# Mutating an antibody Fv against a VbhA domain protein

The target was an antitoxin VbhA domain-containing protein from Cyanobacteriota. Its binding site comprised two helical stretches and the loop between them.

Target sequence: MSGKDVRESSQNANSQDAAELEKLKARVDRAIVDARLSREERDDIMRRIYADGRVSVEECEVLRLLQNKIWEGEIQID

Starting Fv: VH: QVQLQQPGAELVQPGTSVRLSCKASGYTFTEFLMHWVKQRPGQGLEWIGEIVPLSGITNYNEKFKTKATLTVDKSSSTAYMQLSSLTSEDSAVYYCTRPRSGTRALEYWGQGTLVTVSA VL: DIQMTQSPASLSASVGETVTITCRASGNINRKLAWYQQKQGKSPQLLVYNADNLHDGVPSRFSGSESGTQYSLKINSLQPEDFGSYYCQHYWDLVFTFGSGTKLELK

Here is the predicted structure of the unmutated complex.
Amino acid sequence: MSGKDVRESSQNANSQDAAELEKLKARVDRAIVDARLSREERDDIMRRIYADGRVSVEECEVLRLLQNKIWEGEIQID
Amino acid sequence: QVQLQQPGAELVQPGTSVRLSCKASGYTFTEFLMHWVKQRPGQGLEWIGEIVPLSGITNYNEKFKTKATLTVDKSSSTAYMQLSSLTSEDSAVYYCTRPRSGTRALEYWGQGTLVTVSA
Amino acid sequence: DIQMTQSPASLSASVGETVTITCRASGNINRKLAWYQQKQGKSPQLLVYNADNLHDGVPSRFSGSESGTQYSLKINSLQPEDFGSYYCQHYWDLVFTFGSGTKLELK
Repeated sequence: MSGKDVRESSQNANSQDAAELEKLKARVDRAIVDARLSREERDDIMRRIYADGRVSVEECEVLRLLQNKIWEGEIQID
Repeated sequence: QVQLQQPGAELVQPGTSVRLSCKASGYTFTEFLMHWVKQRPGQGLEWIGEIVPLSGITNYNEKFKTKATLTVDKSSSTAYMQLSSLTSEDSAVYYCTRPRSGTRALEYWGQGTLVTVSA
Repeated sequence: DIQMTQSPASLSASVGETVTITCRASGNINRKLAWYQQKQGKSPQLLVYNADNLHDGVPSRFSGSESGTQYSLKINSLQPEDFGSYYCQHYWDLVFTFGSGTKLELK
């Protein structure tokens, strides 16, 4: 892989990843405010985190936040 | 080059446990999910589950939730699967496998470990 | 859980023939479907991902397609090295499901 191609591809992926990460954060924030989340929407959030076969540090933090809130009972799965 | 190294065979007694290893190389171990797949002789493939190596978070096929335990050792880039309370139904080849980047399709496969549970 | 119904279970064909293997998903899998080839005694190898994307290095005689919840793998002009087992697999849900497999035998 040429360094130029890798660098340009990483920059494009980072911009798209950042936008998708912000959407995921917003969905989790909404669930915290609502104190509930359907099983279907929980699974959709997790599908999107796992979708590219990779889980970034930032996605791990989102996943951990969601799981902790469910574990603590602050979000009810319905 | 991406490689997933598994021991070739394990001969075990019924009622015991075994821990299968999968040593990864050629990529950043903590960036990719690791999956495990079962194949009994002459039969198809069954997905067991996956683990996020960075955090240890797991997701299991319900069929295997009490049979299999997935862990990782990040310092050695090694994934593990422990199989408990072994029976003849557990005699199979077990693969570790890693997704292709950009999708969860399973691109890289270990050579598999043949587990034989003898009477 | 979404089920994958794969057919046929076995298939005999001659070199040069064209064959099609199908998988039907019991629900929407949003084209998150892969096809694998497994030669006897070997690990599975990825052929197609996302329903119709050919994995790197796979010969162009392989192709994937979709119609509704039915997914197909087509092999044009079979070669001797194409015999073995083929599996579909979805990765839409958190739980992955494989089809039961198709054993392709050369006549």

Numbering is sequential along each chain and follows no antibody scheme. All structures and outcomes here came from a structure prediction model, and real binding may differ.

In the starting complex, the heavy chain surrounded target Y50 and the loop from D52 to V55, and reached along the following helix to Q67. The light chain met the preceding helix around target D43, M46 and R47. Each round mutated the template, meaning the best design so far, and was judged against it.

## Round 1: heavy-chain L33W

Heavy-chain L33W was predicted to impair binding severely and was dropped. The CDR-H1 leucine had nestled against target Y50, G53 and V55, with a backbone hydrogen bond to G53. The mutant could not be placed reliably on the target, perhaps because an indole was too large for that space.

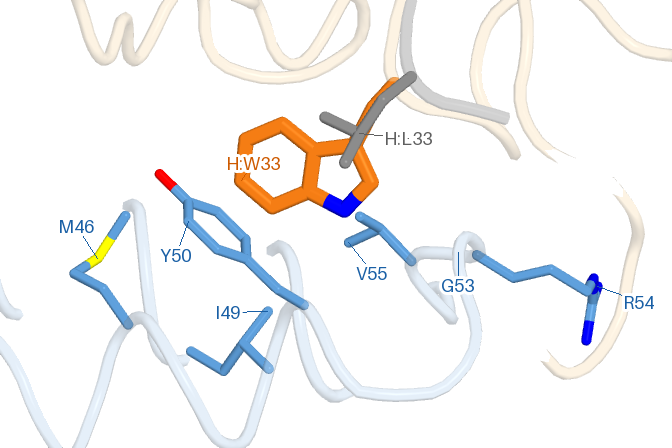
Heavy-chain L33W near target Y50, G53 and V55, with the old side chain gray, the new one orange and target residues blue. Dashes in these pictures mark polar contacts in a single prediction; a bond that most other predictions lack is treated as absent in the text.

## Round 2: heavy-chain I57R and P99G

Heavy-chain I57R with P99G gave a far poorer predicted binder, so the template stood. The isoleucine had rested on target L63 and Q67, and the proline on target G53. No dependable pose emerged. Adding charge at a nonpolar contact or loosening CDR-H3 could each have been responsible.

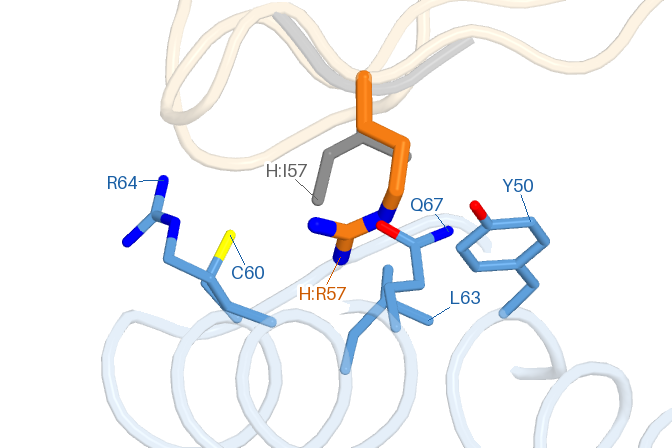
Heavy-chain I57R, laid onto the earlier pose, near target L63, R64 and Q67.

## Round 3: heavy-chain T103H and light-chain W92Y

Heavy-chain T103H plus light-chain W92Y underperformed badly in silico and was discarded. The threonine had shared a backbone hydrogen bond with target D52, while the tryptophan lay against target R47. The new complex was too uncertain to show which mutation mattered.

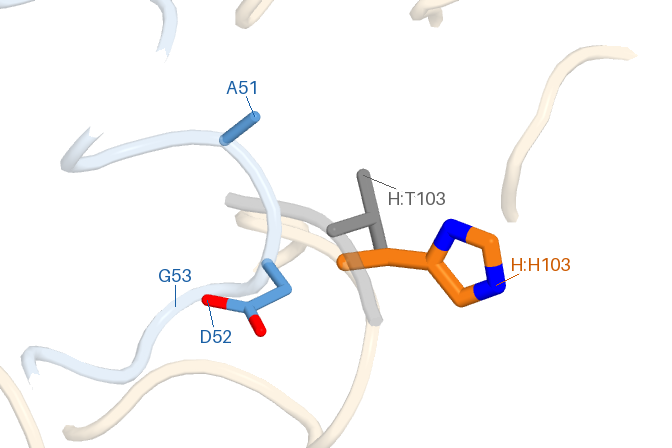
Heavy-chain T103H beside target A51, D52 and G53.

## Round 4: heavy-chain F32Y and S55A

With heavy-chain F32Y and S55A, the Fv was predicted to bind more tightly, and both entered the template. Tyrosine kept phenylalanine's contact with target R54. Serine had only grazed target C60 and R64, whereas alanine settled against C60. A methyl group may have suited the fairly nonpolar cysteine better, although this round did not separate the two mutations.

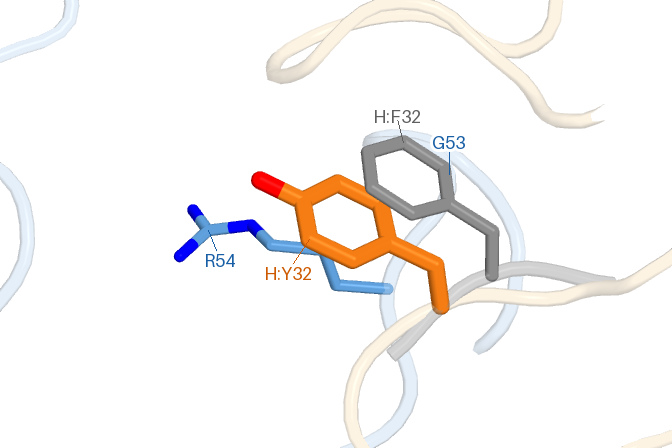
Heavy-chain F32Y beside target G53 and R54.

## Round 5: light-chain D93Y

Light-chain D93Y was predicted to improve binding and was carried forward. The CDR-L3 aspartate had formed a salt bridge with target R47, which tyrosine only brushed, so the contacts did not explain the gain. In general, exposed salt bridges can contribute little, because pairing charges costs them some hydration.

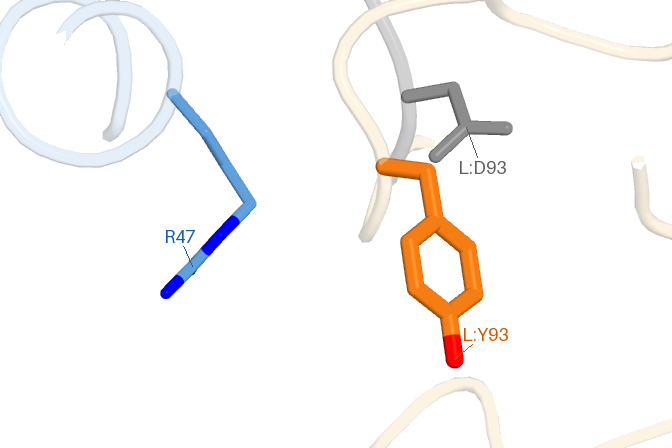
Light-chain D93Y near target R47.

## Round 6: heavy-chain L33I and S101W

Heavy-chain L33I and S101W were predicted to destabilize the complex greatly, and neither was kept. Isoleucine retained leucine's contacts with target Y50, G53 and V55, including the backbone hydrogen bond. Tryptophan leaned on target R54, where serine had scarcely reached D52 and R54. Elsewhere, heavy-chain A55 lost a contact it had made in the template with target R64. Altered branching or added bulk may have shifted the fit, but these modest contact changes hardly explained so large a drop.

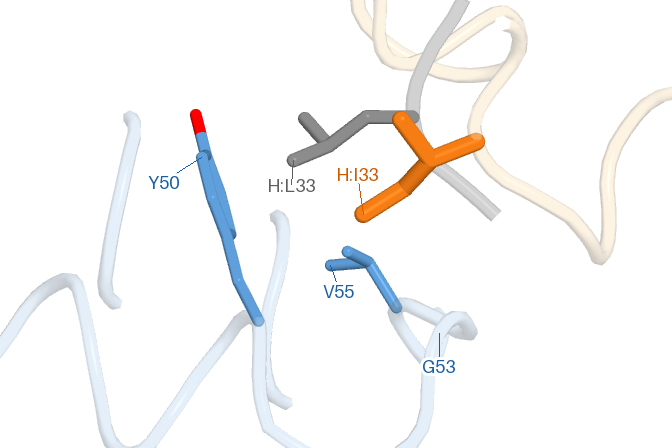
Heavy-chain L33I among target Y50, G53 and V55.

## Round 7: heavy-chain A55I and S101G

The variant with heavy-chain A55I and S101G outperformed the template in silico and replaced it. Alanine had contacted target C60 and R64, and isoleucine extended that patch to L63. Glycine stayed marginally in touch with target D52 and gave up serine's faint contact with R54. Fuller hydrophobic coverage of the helix was a plausible cause, though glycine's backbone freedom could also have helped.

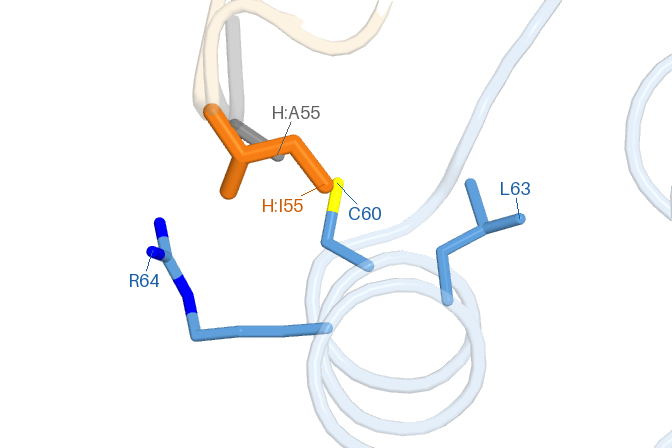
Heavy-chain A55I beside target C60, L63 and R64.

## Round 8: light-chain W92A

Light-chain W92A left predicted binding about the same, and the template kept its tryptophan. The indole had lain against target R47, which alanine hardly reached. Aromatic rings often pair well with arginine, but this pairing apparently contributed little.

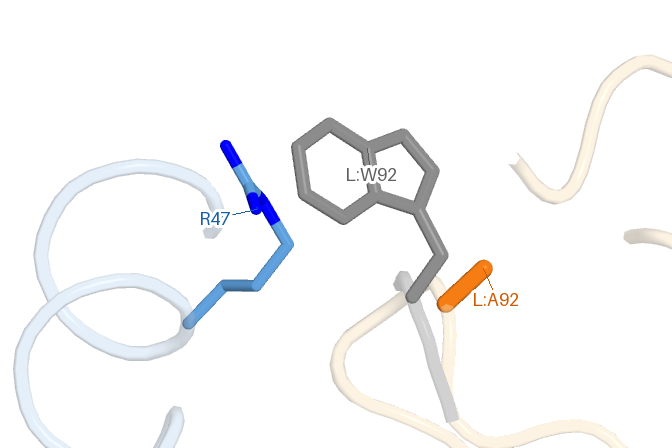
Light-chain W92A near target R47.

## Round 9: heavy-chain T103R

The heavy-chain T103R mutant was predicted to bind far more weakly and was set aside. Threonine had hydrogen-bonded to target D52 through the backbone, and with arginine no trustworthy pose remained. Arginine might seem a natural partner for aspartate, but a compact side chain may have been needed to hold the two backbones together.

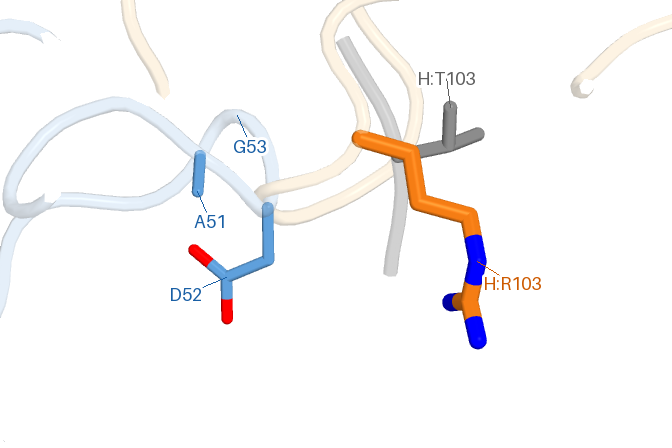
Heavy-chain T103R, superimposed on the earlier pose, near target A51, D52 and G53.

## Round 10: heavy-chain G102Y

Heavy-chain G102Y made a poorer predicted binder and was not retained. The backbone hydrogen bond to target D52 survived, so the contacts offered no clear cause. Glycine allows backbone angles that strain other residues, and CDR-H3 may have benefited from that freedom.

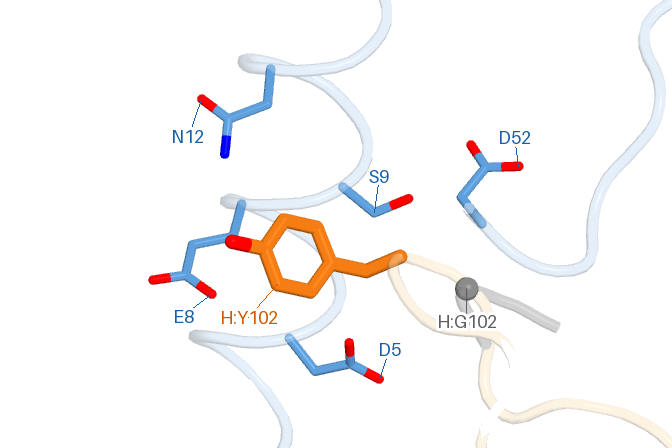
Heavy-chain G102Y with target D5, E8, S9, N12 and D52.

## Round 11: heavy-chain I55W and P99L

Together, heavy-chain I55W and P99L were predicted to impair binding sharply, leaving the template unchanged. Isoleucine had covered target C60, L63 and R64, and proline had sat against target G53. The mutant had no well-defined binding mode. Either larger side chain might have crowded the interface, and losing proline might have reshaped CDR-H3.

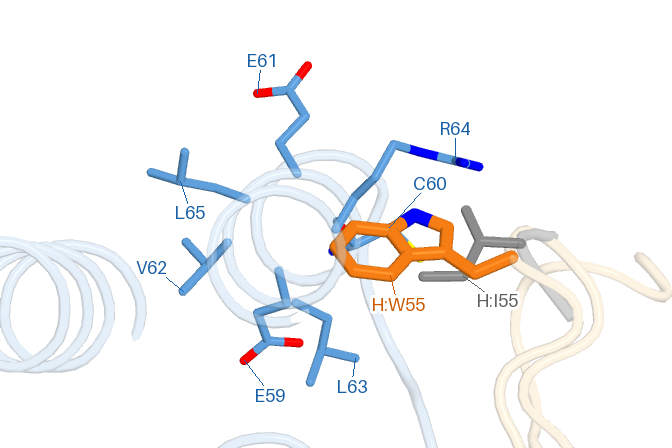
Heavy-chain I55W, laid onto the earlier pose, along target residues E59 to L65.

## Round 12: light-chain K32G and W92A

Light-chain K32G with W92A performed about as well as the template in silico and was not adopted. Neither lysine nor glycine engaged the target steadily. Alanine again reduced the contact with target R47 to a graze, supporting the inference that the indole was dispensable.

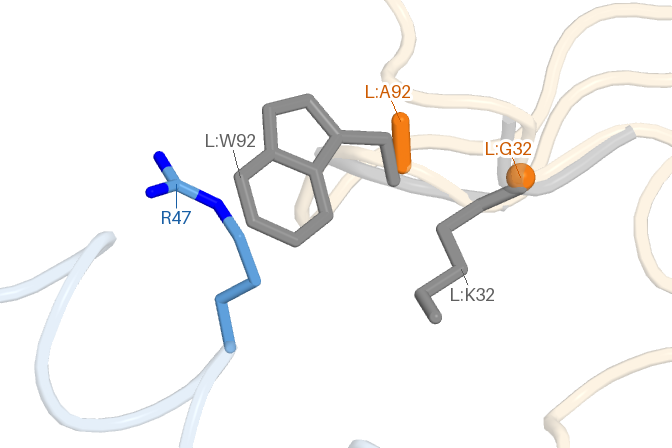
Light-chain W92A and K32G with target R47.

## Round 13: light-chain K32G

Alone, light-chain K32G made no appreciable difference to predicted binding, and the template stayed. This CDR-L1 position lacked a lasting target contact before and after. Both mutations of the previous round thus appeared individually neutral, with no sign that one had masked the other.

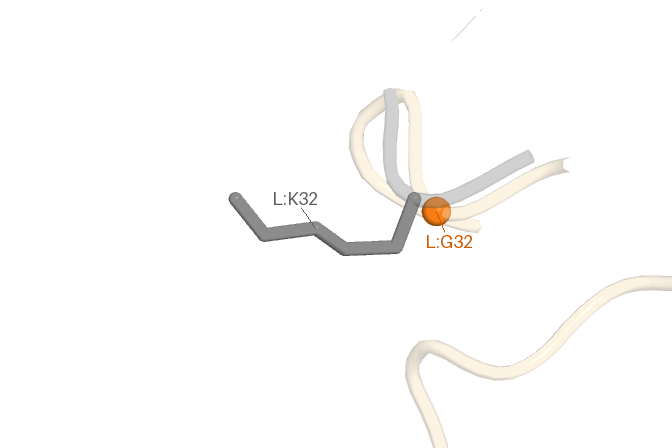
Light-chain K32G, with no target residue close enough to draw.

## Round 14: heavy-chain Y32F and E50L

Heavy-chain Y32F and E50L yielded a comparable predicted binder and were not carried forward. Phenylalanine still met target R54, and leucine took over glutamate's packing against target Y50. Heavy-chain N59 gained a hydrogen bond to that tyrosine, while heavy-chain T103 lost its backbone bond to target D52. These changes may have offset each other, and the glutamate's charge seemed inessential.

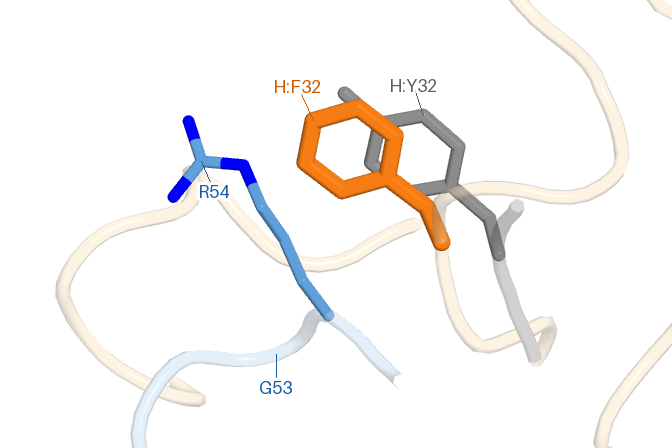
Heavy-chain Y32F beside target G53 and R54.

## Round 15: light-chain R31K

Light-chain R31K left the predicted stability of the complex essentially unchanged, so arginine remained. Neither residue touched the target consistently, and the swap preserved the positive charge.

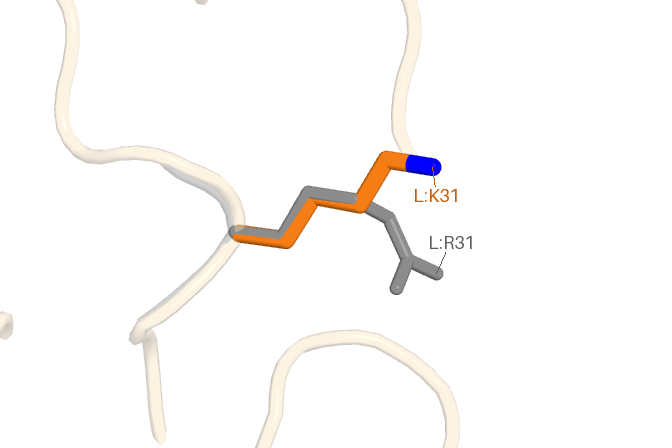
Light-chain R31K, with the old binder laid onto the new pose and no target residue near enough to draw.

## Round 16: heavy-chain Y32F and E50N

Heavy-chain Y32F with E50N was predicted to bind more weakly and was rejected. Phenylalanine kept the contact with target R54, but asparagine lost steady contact with target Y50, although heavy-chain N59 again hydrogen-bonded to it. This variant differed from that of round 14 only at heavy-chain position 50. Glutamate and leucine probably offered the target's ring a packing surface that the small, polar asparagine could not.

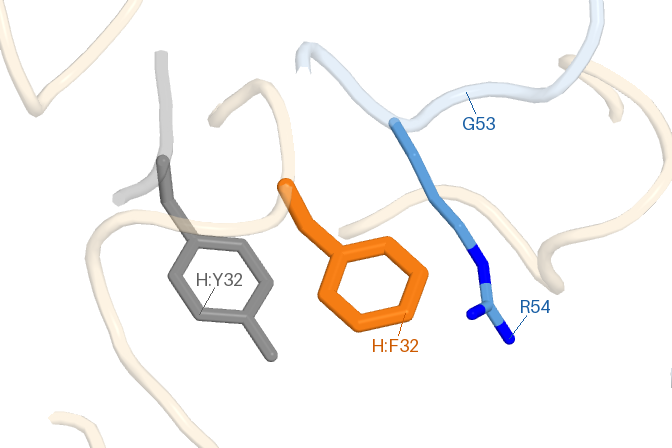
Heavy-chain Y32F with target G53 and R54 alongside.

## Round 17: heavy-chain L54V and light-chain L94I

Heavy-chain L54V plus light-chain L94I underperformed in silico by a wide margin, and both leucines stayed. Valine held target C60 but lost V57, while isoleucine held target M46 and Y50 but lost D43. New contacts from heavy-chain L33 to target R54 and heavy-chain N59 to target Y50 did not compensate. Both replacements branch nearer the backbone, so leucine's reach probably mattered at one or both sites.

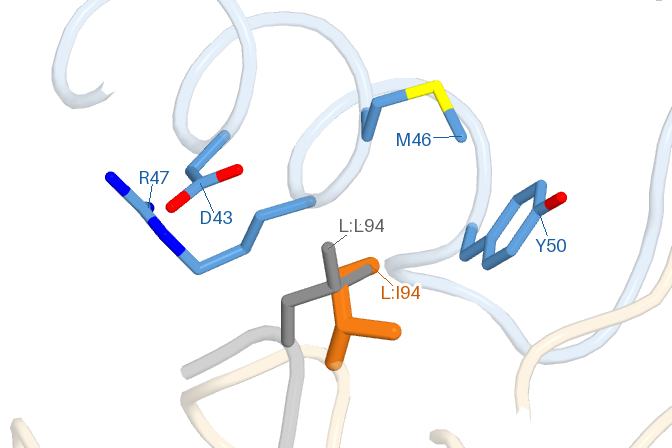
Light-chain L94I among target D43, M46, R47 and Y50.

## Round 18: heavy-chain P99I and light-chain Y93I

Heavy-chain P99I and light-chain Y93I were predicted to destabilize the complex strongly and were dropped. Proline had rested on target G53, and tyrosine had skimmed target R47. The mutant's placement was too uncertain to interpret. Every variant lacking this proline fared badly, suggesting that its ring shaped CDR-H3, but each carried a second mutation.

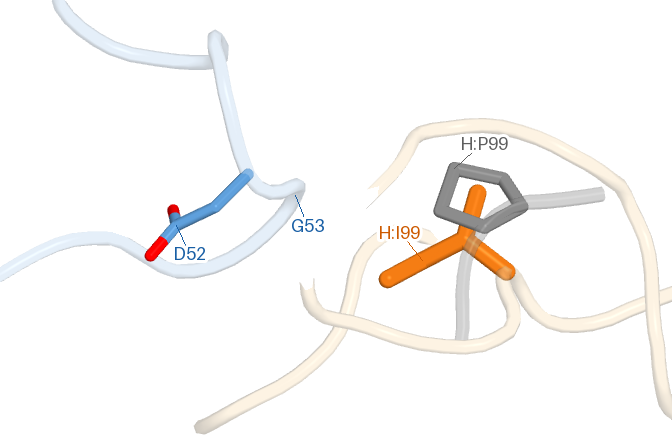
Heavy-chain P99I near target D52 and G53.

## The final design

The best design was the template from round 7, a far better predicted binder than the starting Fv, with a confidently modelled interface. It carried heavy-chain F32Y, S55I (by way of alanine) and S101G, and light-chain D93Y.

Final Fv: VH: QVQLQQPGAELVQPGTSVRLSCKASGYTFTEYLMHWVKQRPGQGLEWIGEIVPLIGITNYNEKFKTKATLTVDKSSSTAYMQLSSLTSEDSAVYYCTRPRGGTRALEYWGQGTLVTVSA VL: DIQMTQSPASLSASVGETVTITCRASGNINRKLAWYQQKQGKSPQLLVYNADNLHDGVPSRFSGSESGTQYSLKINSLQPEDFGSYYCQHYWYLVFTFGSGTKLELK

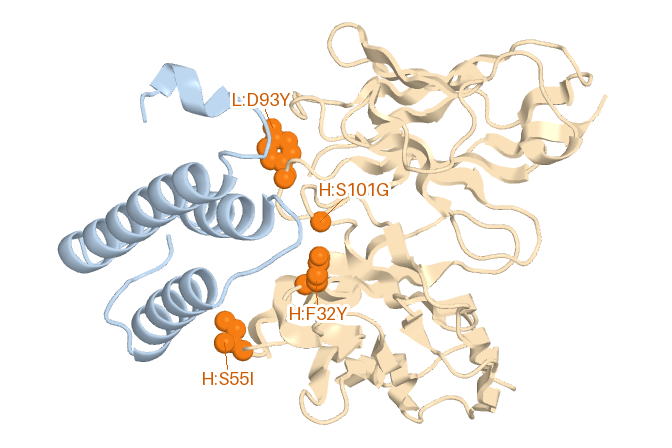
The final complex, with the target pale blue, the binder pale orange and side chains that differ from the start as orange spheres.

## What this target wants from a binder

The predictions favored a close fit around the target loop. Heavy-chain E31 formed a salt bridge with target R54, and an aromatic ring at heavy-chain position 32 lay against the same arginine. Backbone hydrogen bonds joined heavy-chain E31 to target V55, heavy-chain L33 to target G53, and heavy-chain G102 and T103 to target D52. The favored heavy chain had leucine at 33, small residues from 101 to 103 and, less certainly, proline at 99.

Along the helices, the predictions favored aliphatic side chains with enough reach. Heavy-chain L54, I55 and I57 covered the target face from V57 to Q67, and light-chain L94 spanned target D43, M46 and Y50. Heavy-chain V52 and R104 also flanked target Y50, as did heavy-chain position 50, where glutamate or leucine served better than asparagine.

Light-chain positions 31, 32 and 92 tolerated the mutations tried, and the salt bridge to target R47 was dispensable. The predictions argued most directly against bulky replacements at heavy-chain positions 33, 102 and 103. Paired mutations also warned against removing heavy-chain P99 or assuming that valine or isoleucine could stand in for an interface leucine.